# Mutations in a nanobody designed against the zinc uptake regulation protein

Target, the zinc uptake regulation protein: MQRMTRQRAAVSEVLADTEDFRSAQQLHDMLREAGHSVGLATVYRTMQTLAENGDVDVLRNAEGESLFRRCRKQVHHHHLVCRVCGRTVELDAGIVEQWAAEVGQSHGFVDVEHTAELFGTCAECTAAGAVGTRDA

Starting nanobody, numbered sequentially along the chain: QVQLVESGGGLVQSGDSLRLSCTASGRLSDFIVVGWYRQAPGKRRELVADISLQGYTDYADSVKGRFTISRDNTKDTVYLQMNSLKPEDTAVYYCNALKRFSTTEYWGKGTQVTVSS

In silico complex, binder last:
């Protein structure tokens, strides 16, 4: 338990350094670059614990992989996320919100909820991929 | 309840190779991370190698370049290929599996690896 407390603190510190969503592997890489010796299982378990406690935001990508970010006080729940590095752009959801409300009303629904996340590859990763994705 | 059964341990000479196997009684694909830990007498258990369902691997610095972890979900088995073994690799090796979307994990009972000089 004490080891998990130190590792949880290290994870929280790394999460505080970015507003982007990160996979457990990306978080693991960041922790090792910061000098922490932690395993993949520890990172996954820590992130799952934080998510269950509501301490981090979680997205699920198309491959079923969980992406994590420290919780934010934001009114927008729509993001454009790089599927490679997790770079995140907050979206103006006005048009999507209006469309969702109109569809719900036209079919007699109330309290309509939606989730909409966009995934793509950012310019930096595209440039790096065009240069650095060759297998050795 | 899932059981993890290790095999392949034994007594070998310095410089030898061993391959450890860990077979799950359930589907290995239910686990997001599987791996190997080891514990030498008088020391605490330490990570040796992990592998995720996606194929991402991590190794302790002391074994990088010598050990290779792999998982075969069709055989519900995770492997640790240990090359260039050293006396300091002597330990009980434990298989570990972390369930997807959970904090639930399972441990094997361990297999002894002894490397003589």
């Amino acid at each position: 338990m004490q080891r998990m407390t130190r590792q949880r603190a290290a994870v929280s510190e790394v999460l505080a350094d970015t507003e982007d969503f990160r996979s457990a592997q990306q978080l693991h890489d960041m922790l090792r670059e910061a000098g922490h010796s932690v395993g993949l299982a520890t990172v996954y378990r820590t992130m799952q614990t934080l998510a269950e406690n509501g301490d981090v935001d979680v997205l699920r990508n198309a491959e079923g992989e969980s992406l994590f970010r420290r919780c934010r006080k934001q009114v927008h729940h729509h993001h454009l996320v790089c599927r490679v590095c997790g770079r995140t752009v907050e979206l103006d959801a006005g048009i999507v919100e209006q469309w969702a409300a109109e569809v719900g009303q036209s079919h007699g629904f109330v309290d309509v909820e939606h989730t909409a996340e966009l995934f793509g590859t950012c310019a930096e990763c595209t440039a790096a991929g065009a240069v650095g994705t060759r297998d050795a | 309840q899932v059981q993890l059964v290790e095999s392949g341990g034994g007594l070998v000479q310095s410089g030898d190779s061993l391959r450890l196997s860990c077979t799950a009684s359930g589907r290995l694909s239910d686990f997001i991370v599987v791996g190997w830990y080891r514990q030498a007498p008088g020391k605490r258990r330490e990570l040796v190698a992990d592998i995720s369902l996606q194929g991402y691997t991590d190794y302790a610095d002391s074994v990088k370049g010598r050990f290779t972890i792999s998982r075969d979900n069709t055989k519900d088995t995770v492997y640790l290929q240990m090359n260039s073994l050293k006396p300091e690799d002597t330990a009980v090796y434990y298989c570990n599996a972390l369930k997807r979307f959970s904090t639930t994990e399972y441990w094997g009972k361990g297999t002894q690896v002894t490397v003589s000089s």

All structures, and all effects of mutations on binding, were computed rather than measured.

## S52K

The first candidate placed lysine at nanobody position 52 in CDR2, where serine grazed target L40 and Y44. The mutation was predicted to diminish binding and was discarded. No reliable binding pose emerged, but a long, charged side chain may have been hard to accommodate beside these largely nonpolar residues.

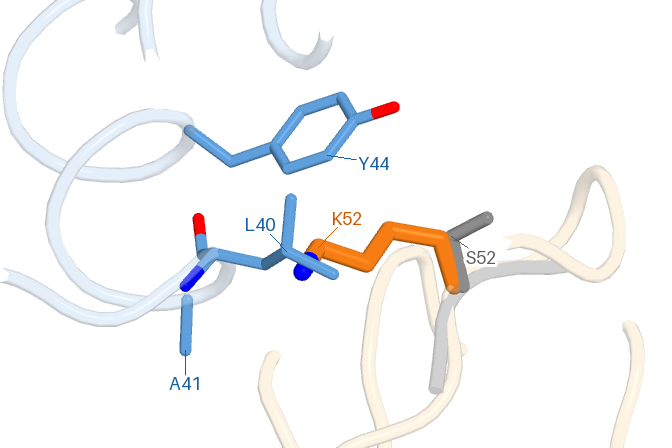
S52K overlaid on the parent pose near target L40, A41 and Y44, with the old side chain in gray, the new one in orange and target residues in blue. Dashes in these pictures mark polar contacts in a single prediction; the description keeps to bonds found in a majority of the models.

## I32G

In CDR1, I32 rested against target Y44. Replacing it with glycine gave a poorer predicted binder, and isoleucine was retained. The complex could not be modelled with confidence. Removing the side chain presumably sacrificed hydrophobic contact with the tyrosine ring and may have loosened the loop.

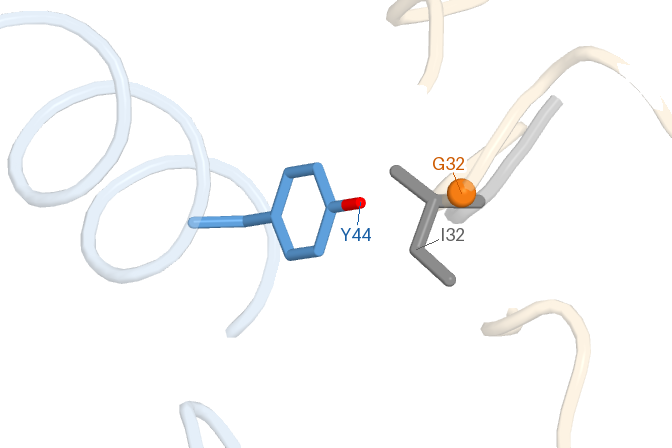
I32G beside target Y44.

## R100Q

R100 in CDR3 made only marginal contact with target G64. Its replacement by glutamine was predicted to be beneficial, and this candidate became the parent sequence. Q100 touched G64 just as lightly, so the contacts did not explain the gain.

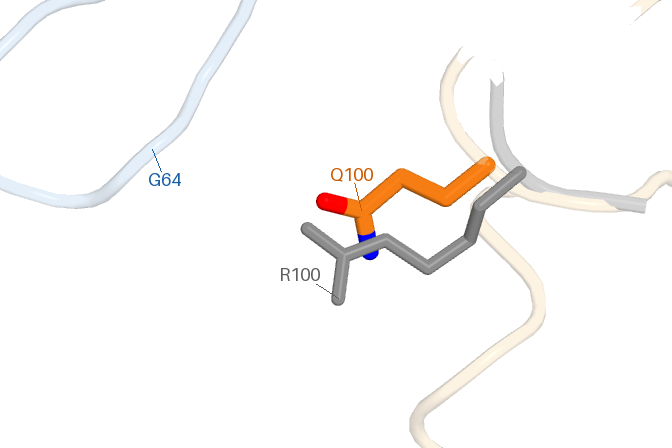
R100Q beside target G64.

## Y56F

This mutation removed the hydroxyl from Y56, a CDR2 residue lying against target Q25. The change was predicted to destabilize the complex and was not kept. Although the resulting pose was uncertain, phenylalanine preserves the ring, which suggested that the hydroxyl mattered on this polar part of the target.

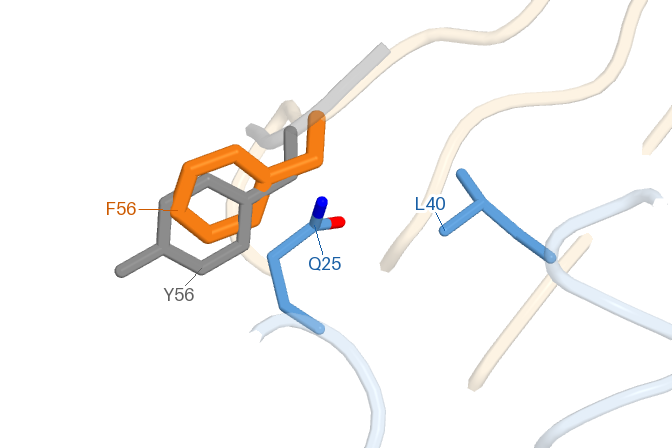
Y56F near target Q25 and L40.

## I32R

Arginine was next substituted for I32, the CDR1 contact with target Y44. Predicted binding fell sharply, and the parent sequence stood. No dependable pose was obtained. Together with the glycine result, this suggested that the site favored a nonpolar side chain and tolerated a bulky charged one even less than none.

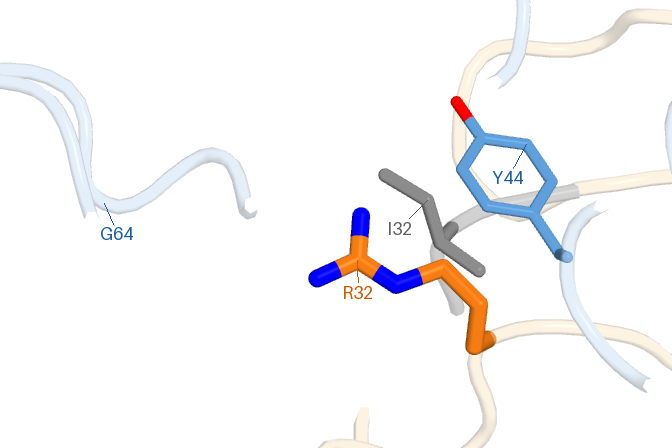
I32R near target Y44 and G64.

## Q100H

Position 100, where glutamine skimmed target G64, was changed to histidine. The mutation was predicted to be deleterious, so glutamine stayed. Histidine made the same faint contact, leaving no evident reason why glutamine outperformed both it and arginine.

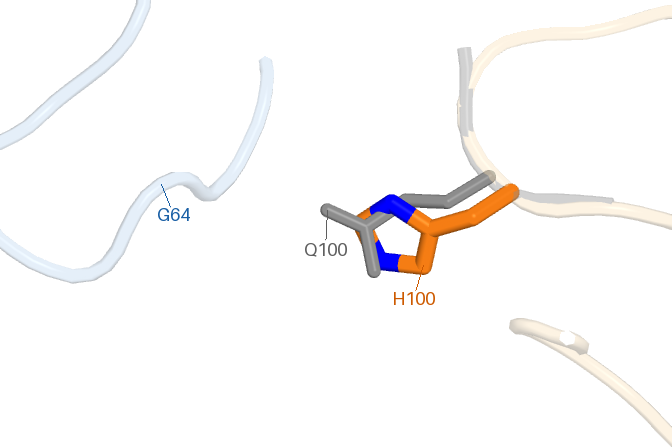
Q100H beside target G64.

## D50L, S52T and Y56H

Three CDR2 residues were changed together. D50 had contacted target L40 and hydrogen-bonded to the backbone of L40 and A41, S52 had brushed L40, and Y56 had leaned on Q25. The candidate was a much poorer predicted binder and was dropped. Its placement on the target was unresolved. Leucine cannot reproduce the side-chain hydrogen bonds of aspartate, a plausible cost, but the three effects could not be separated.

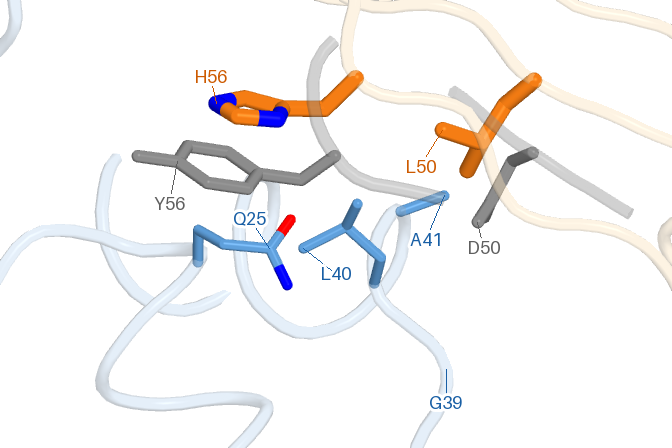
D50L and Y56H near target Q25, G39, L40 and A41.

## V33G, D50E and F101I

This candidate altered all three CDRs. V33 had nestled against target L40, A41 and Y44, D50 had bonded to the backbone of L40 and A41, and F101 had lain against R60. The combination was predicted to diminish binding severely and was rejected. Modelling yielded no trustworthy pose. Lost packing at positions 33 and 101 may have contributed, although no single mutation could be blamed.

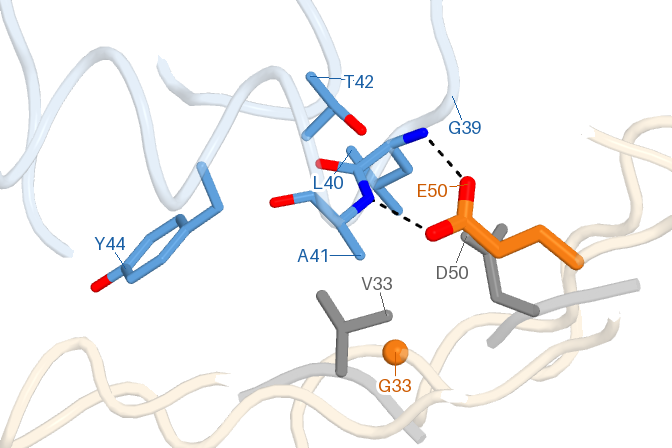
D50E and V33G near target G39, L40, A41, T42 and Y44.

## F101Y

A hydroxyl was added to F101, the CDR3 ring in contact with target R60. This was predicted to boost binding, and the mutation entered the parent sequence. Y101 kept the R60 contact, reached target G64 and hydrogen-bonded to its backbone, while its own backbone bonded to Q48. Tyrosine probably suited the site because it preserved the aromatic surface while offering a polar group to the exposed backbone of a target strand.

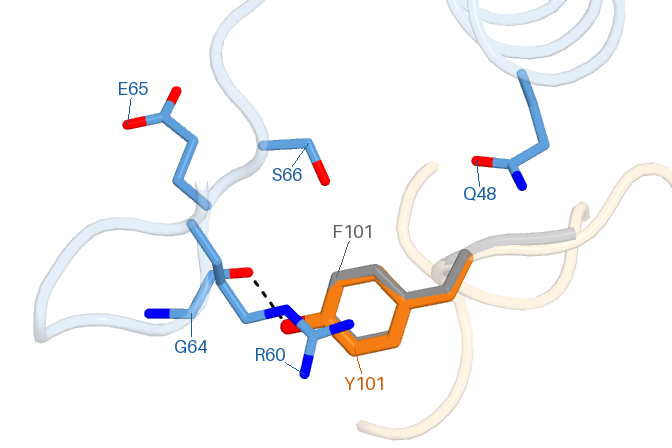
F101Y among target Q48, R60, G64, E65 and S66.

## D50E

D50, which contacted target L40 and bonded to the backbone of L40 and A41, was now lengthened to glutamate on its own. The mutation was predicted to stabilize the complex and was adopted. E50 preserved those interactions and added contact with target G39. The extra methylene may have let the carboxylate settle more comfortably against the backbone amides of this helical segment. The earlier loss with V33G, D50E and F101I therefore probably arose from the other two mutations or from the combination.

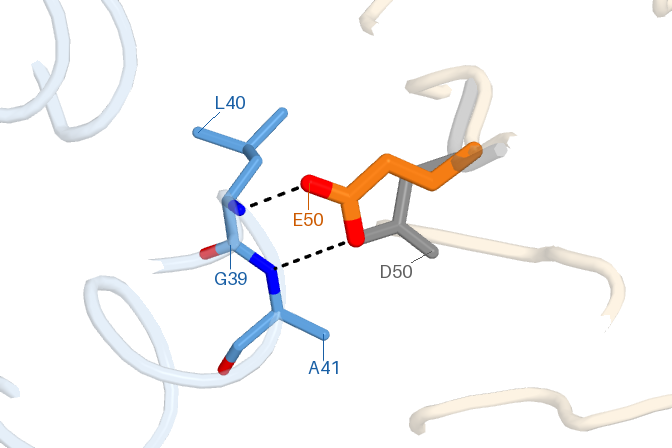
D50E beside target G39, L40 and A41.

## I32V, Y56L and S102G

In the parent sequence, I32 still contacted target Y44, and S102 in CDR3 lay at the fringe of Q48. Y56 by now rested on Q25, H28 and L40 and hydrogen-bonded to H28 and D29. Mutating the three to valine, leucine and glycine, with leucine at 56, was predicted to be strongly deleterious, and none was carried forward.

V32 still met Y44, and G102 grazed Q48 and E52. L56 retained Q25 and L40 but lost the H28 contact and the hydrogen bonds. Elsewhere, nanobody D58 no longer packed against H28, L98 left A41, and Y101 lost its backbone bond to Q48. New hydrogen bonds from nanobody Y37 and N96 to target R45, and from the K99 backbone to Q48, evidently did not compensate. The missing tyrosine was a likely contributor, consistent with Y56F, but was not isolated here.

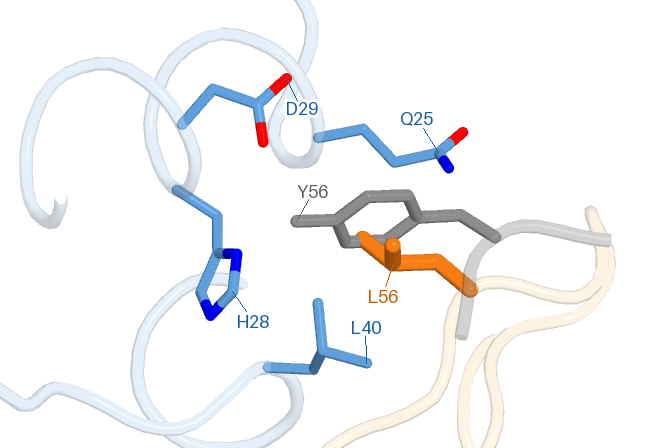
Y56L near target Q25, H28, D29 and L40.

## I32M

Methionine was tried in place of I32, against target Y44. The exchange was predicted to be essentially neutral, and the parent sequence was left unchanged. M32 maintained the Y44 contact, although nanobody Y101 lost its backbone bond to target Q48. Unlike glycine or arginine, methionine apparently supplied an equivalent nonpolar surface.

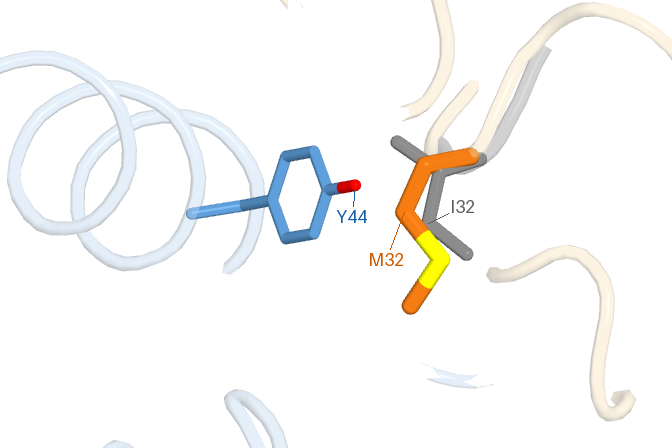
I32M beside target Y44.

## I32M, D58N and L98V

I32M, at the contact with target Y44, was then combined with two other mutations. D58 in CDR2 had packed against and hydrogen-bonded to target H28 and formed a salt bridge with R32, while L98 in CDR3 had touched A41 and Y44. This candidate was a better predicted binder and became the parent sequence.

M32 stayed on Y44, and V98 contacted Y44 and R45. N58 remained against H28 without bonding to it, and a hydrogen bond to R32 replaced the salt bridge. Nanobody S52 and Q54 gained contacts with target Q25 and E65, respectively. Meanwhile, Y101 lost its backbone bond to Q48, and framework R44 came near the like-charged target R3. Since I32M alone was neutral, the gain probably involved D58N, L98V or both, perhaps through a small resettling of the interface.

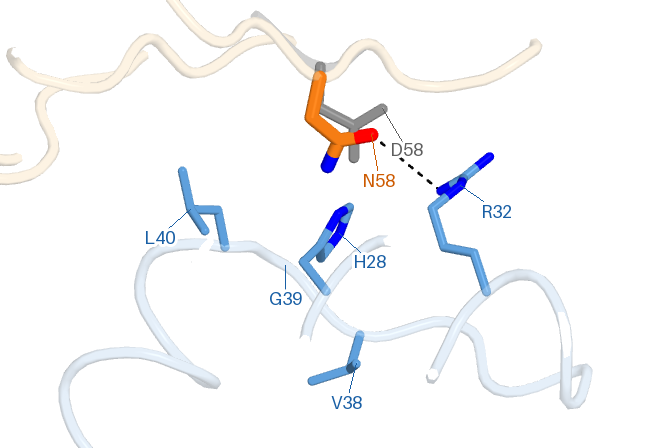
D58N near target H28, R32, V38, G39 and L40.

## N58L

N58, which lay against target H28 and hydrogen-bonded to R32, was replaced by leucine. The mutation was predicted to destabilize the complex greatly and was set aside. No convincing pose was found. Aspartate and asparagine can both accept hydrogen bonds from arginine, whereas the similarly sized leucine cannot, so polarity appeared to matter more here than charge.

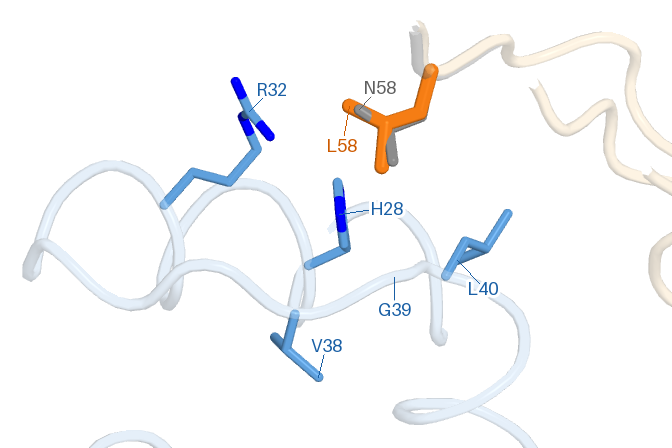
N58L overlaid on the parent pose near target H28, R32, V38, G39 and L40.

## S52Q, Y56N and K99I

At this stage S52 contacted and hydrogen-bonded to target Q25. Y56 spanned Q25, H28, D29 and L40, bonding to H28 and D29, and K99 in CDR3 only brushed Y44. Introducing S52Q, Y56N and K99I together was predicted to diminish binding substantially, so the parent sequence was kept. The pose was again uncertain. Asparagine lacks the reach and surface of tyrosine, and glutamine may have crowded position 52, but neither effect was tested alone.

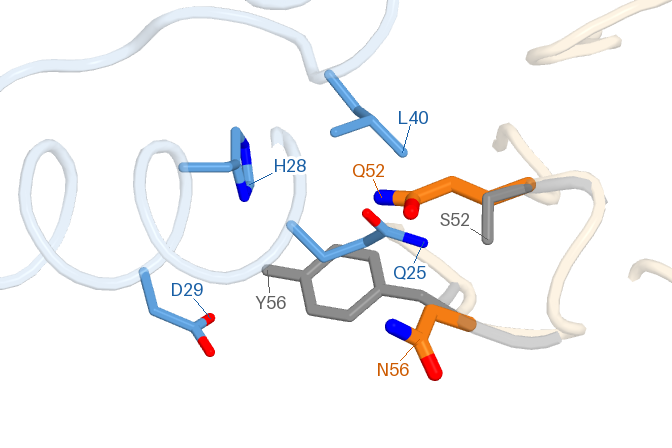
Y56N and S52Q overlaid on the parent pose near target Q25, H28, D29 and L40.

## Y101P

Proline replaced Y101, which lay against target R60, bonded to the G64 backbone and used its own backbone to bond to Y44. The result was a far poorer predicted binder, and tyrosine was retained. P101 made only glancing contact with Y44, Q48 and R60. Nanobody T103 also lost its backbone bond to target R45 and its contact with T49, and easing the charge opposition between nanobody R44 and target R3 did not offset this. Proline has no aromatic ring, hydroxyl or backbone NH, and its rigidity probably distorted the neighboring stretch of CDR3.

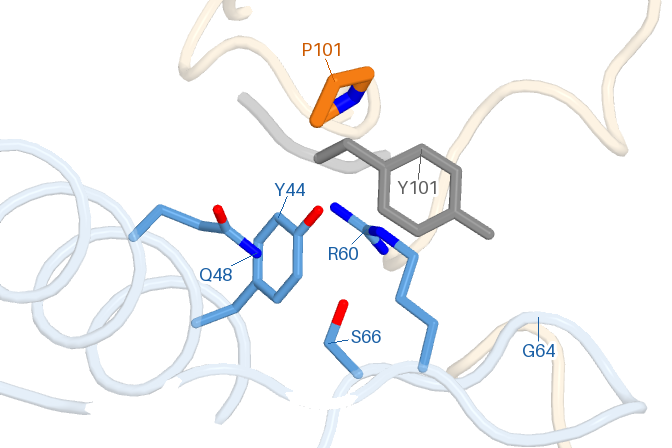
Y101P among target Y44, Q48, R60, G64 and S66.

## The resulting design and the target's preferences

The best design carried I32M, D50E, D58N, L98V, R100Q and F101Y. It was a far better predicted binder than the starting nanobody, and its interface was modelled with confidence.

Its sequence was: QVQLVESGGGLVQSGDSLRLSCTASGRLSDFMVVGWYRQAPGKRRELVAEISLQGYTNYADSVKGRFTISRDNTKDTVYLQMNSLKPEDTAVYYCNAVKQYSTTEYWGKGTQVTVSS

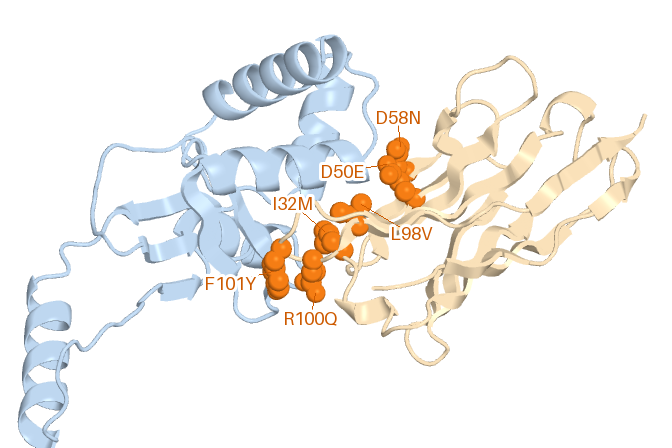
The complete complex, with the target in pale blue, the nanobody in pale orange and side chains that differ from the start as orange spheres.

The predictions favored nonpolar side chains over target L40, A41 and Y44. Isoleucine or methionine served at nanobody position 32, supported by valines at 33 and 98, whose individual contributions were not isolated. Beside this patch, glutamate was preferred to aspartate at position 50 for engaging the backbone of L40 and A41.

Along the target's Q25, H28, D29 and R32, the predictions favored hydrogen-bonding residues: a small serine at nanobody position 52, tyrosine at 56, and a polar acceptor such as asparagine at 58. In CDR3, they favored tyrosine at 101 against target R60 and G64, and glutamine at 100 for reasons that remained unclear. Nanobody T103 and E105, never mutated, completed the interface, the former against target R45, Q48 and T49 and the latter in a salt bridge with R45.

The substitutions to avoid, on these predictions, were glycine or arginine at 32, lysine at 52, leucine at 58, histidine at 100 and proline at 101. Every candidate that gave up Y56 was also a poorer predicted binder, even when only its hydroxyl was removed.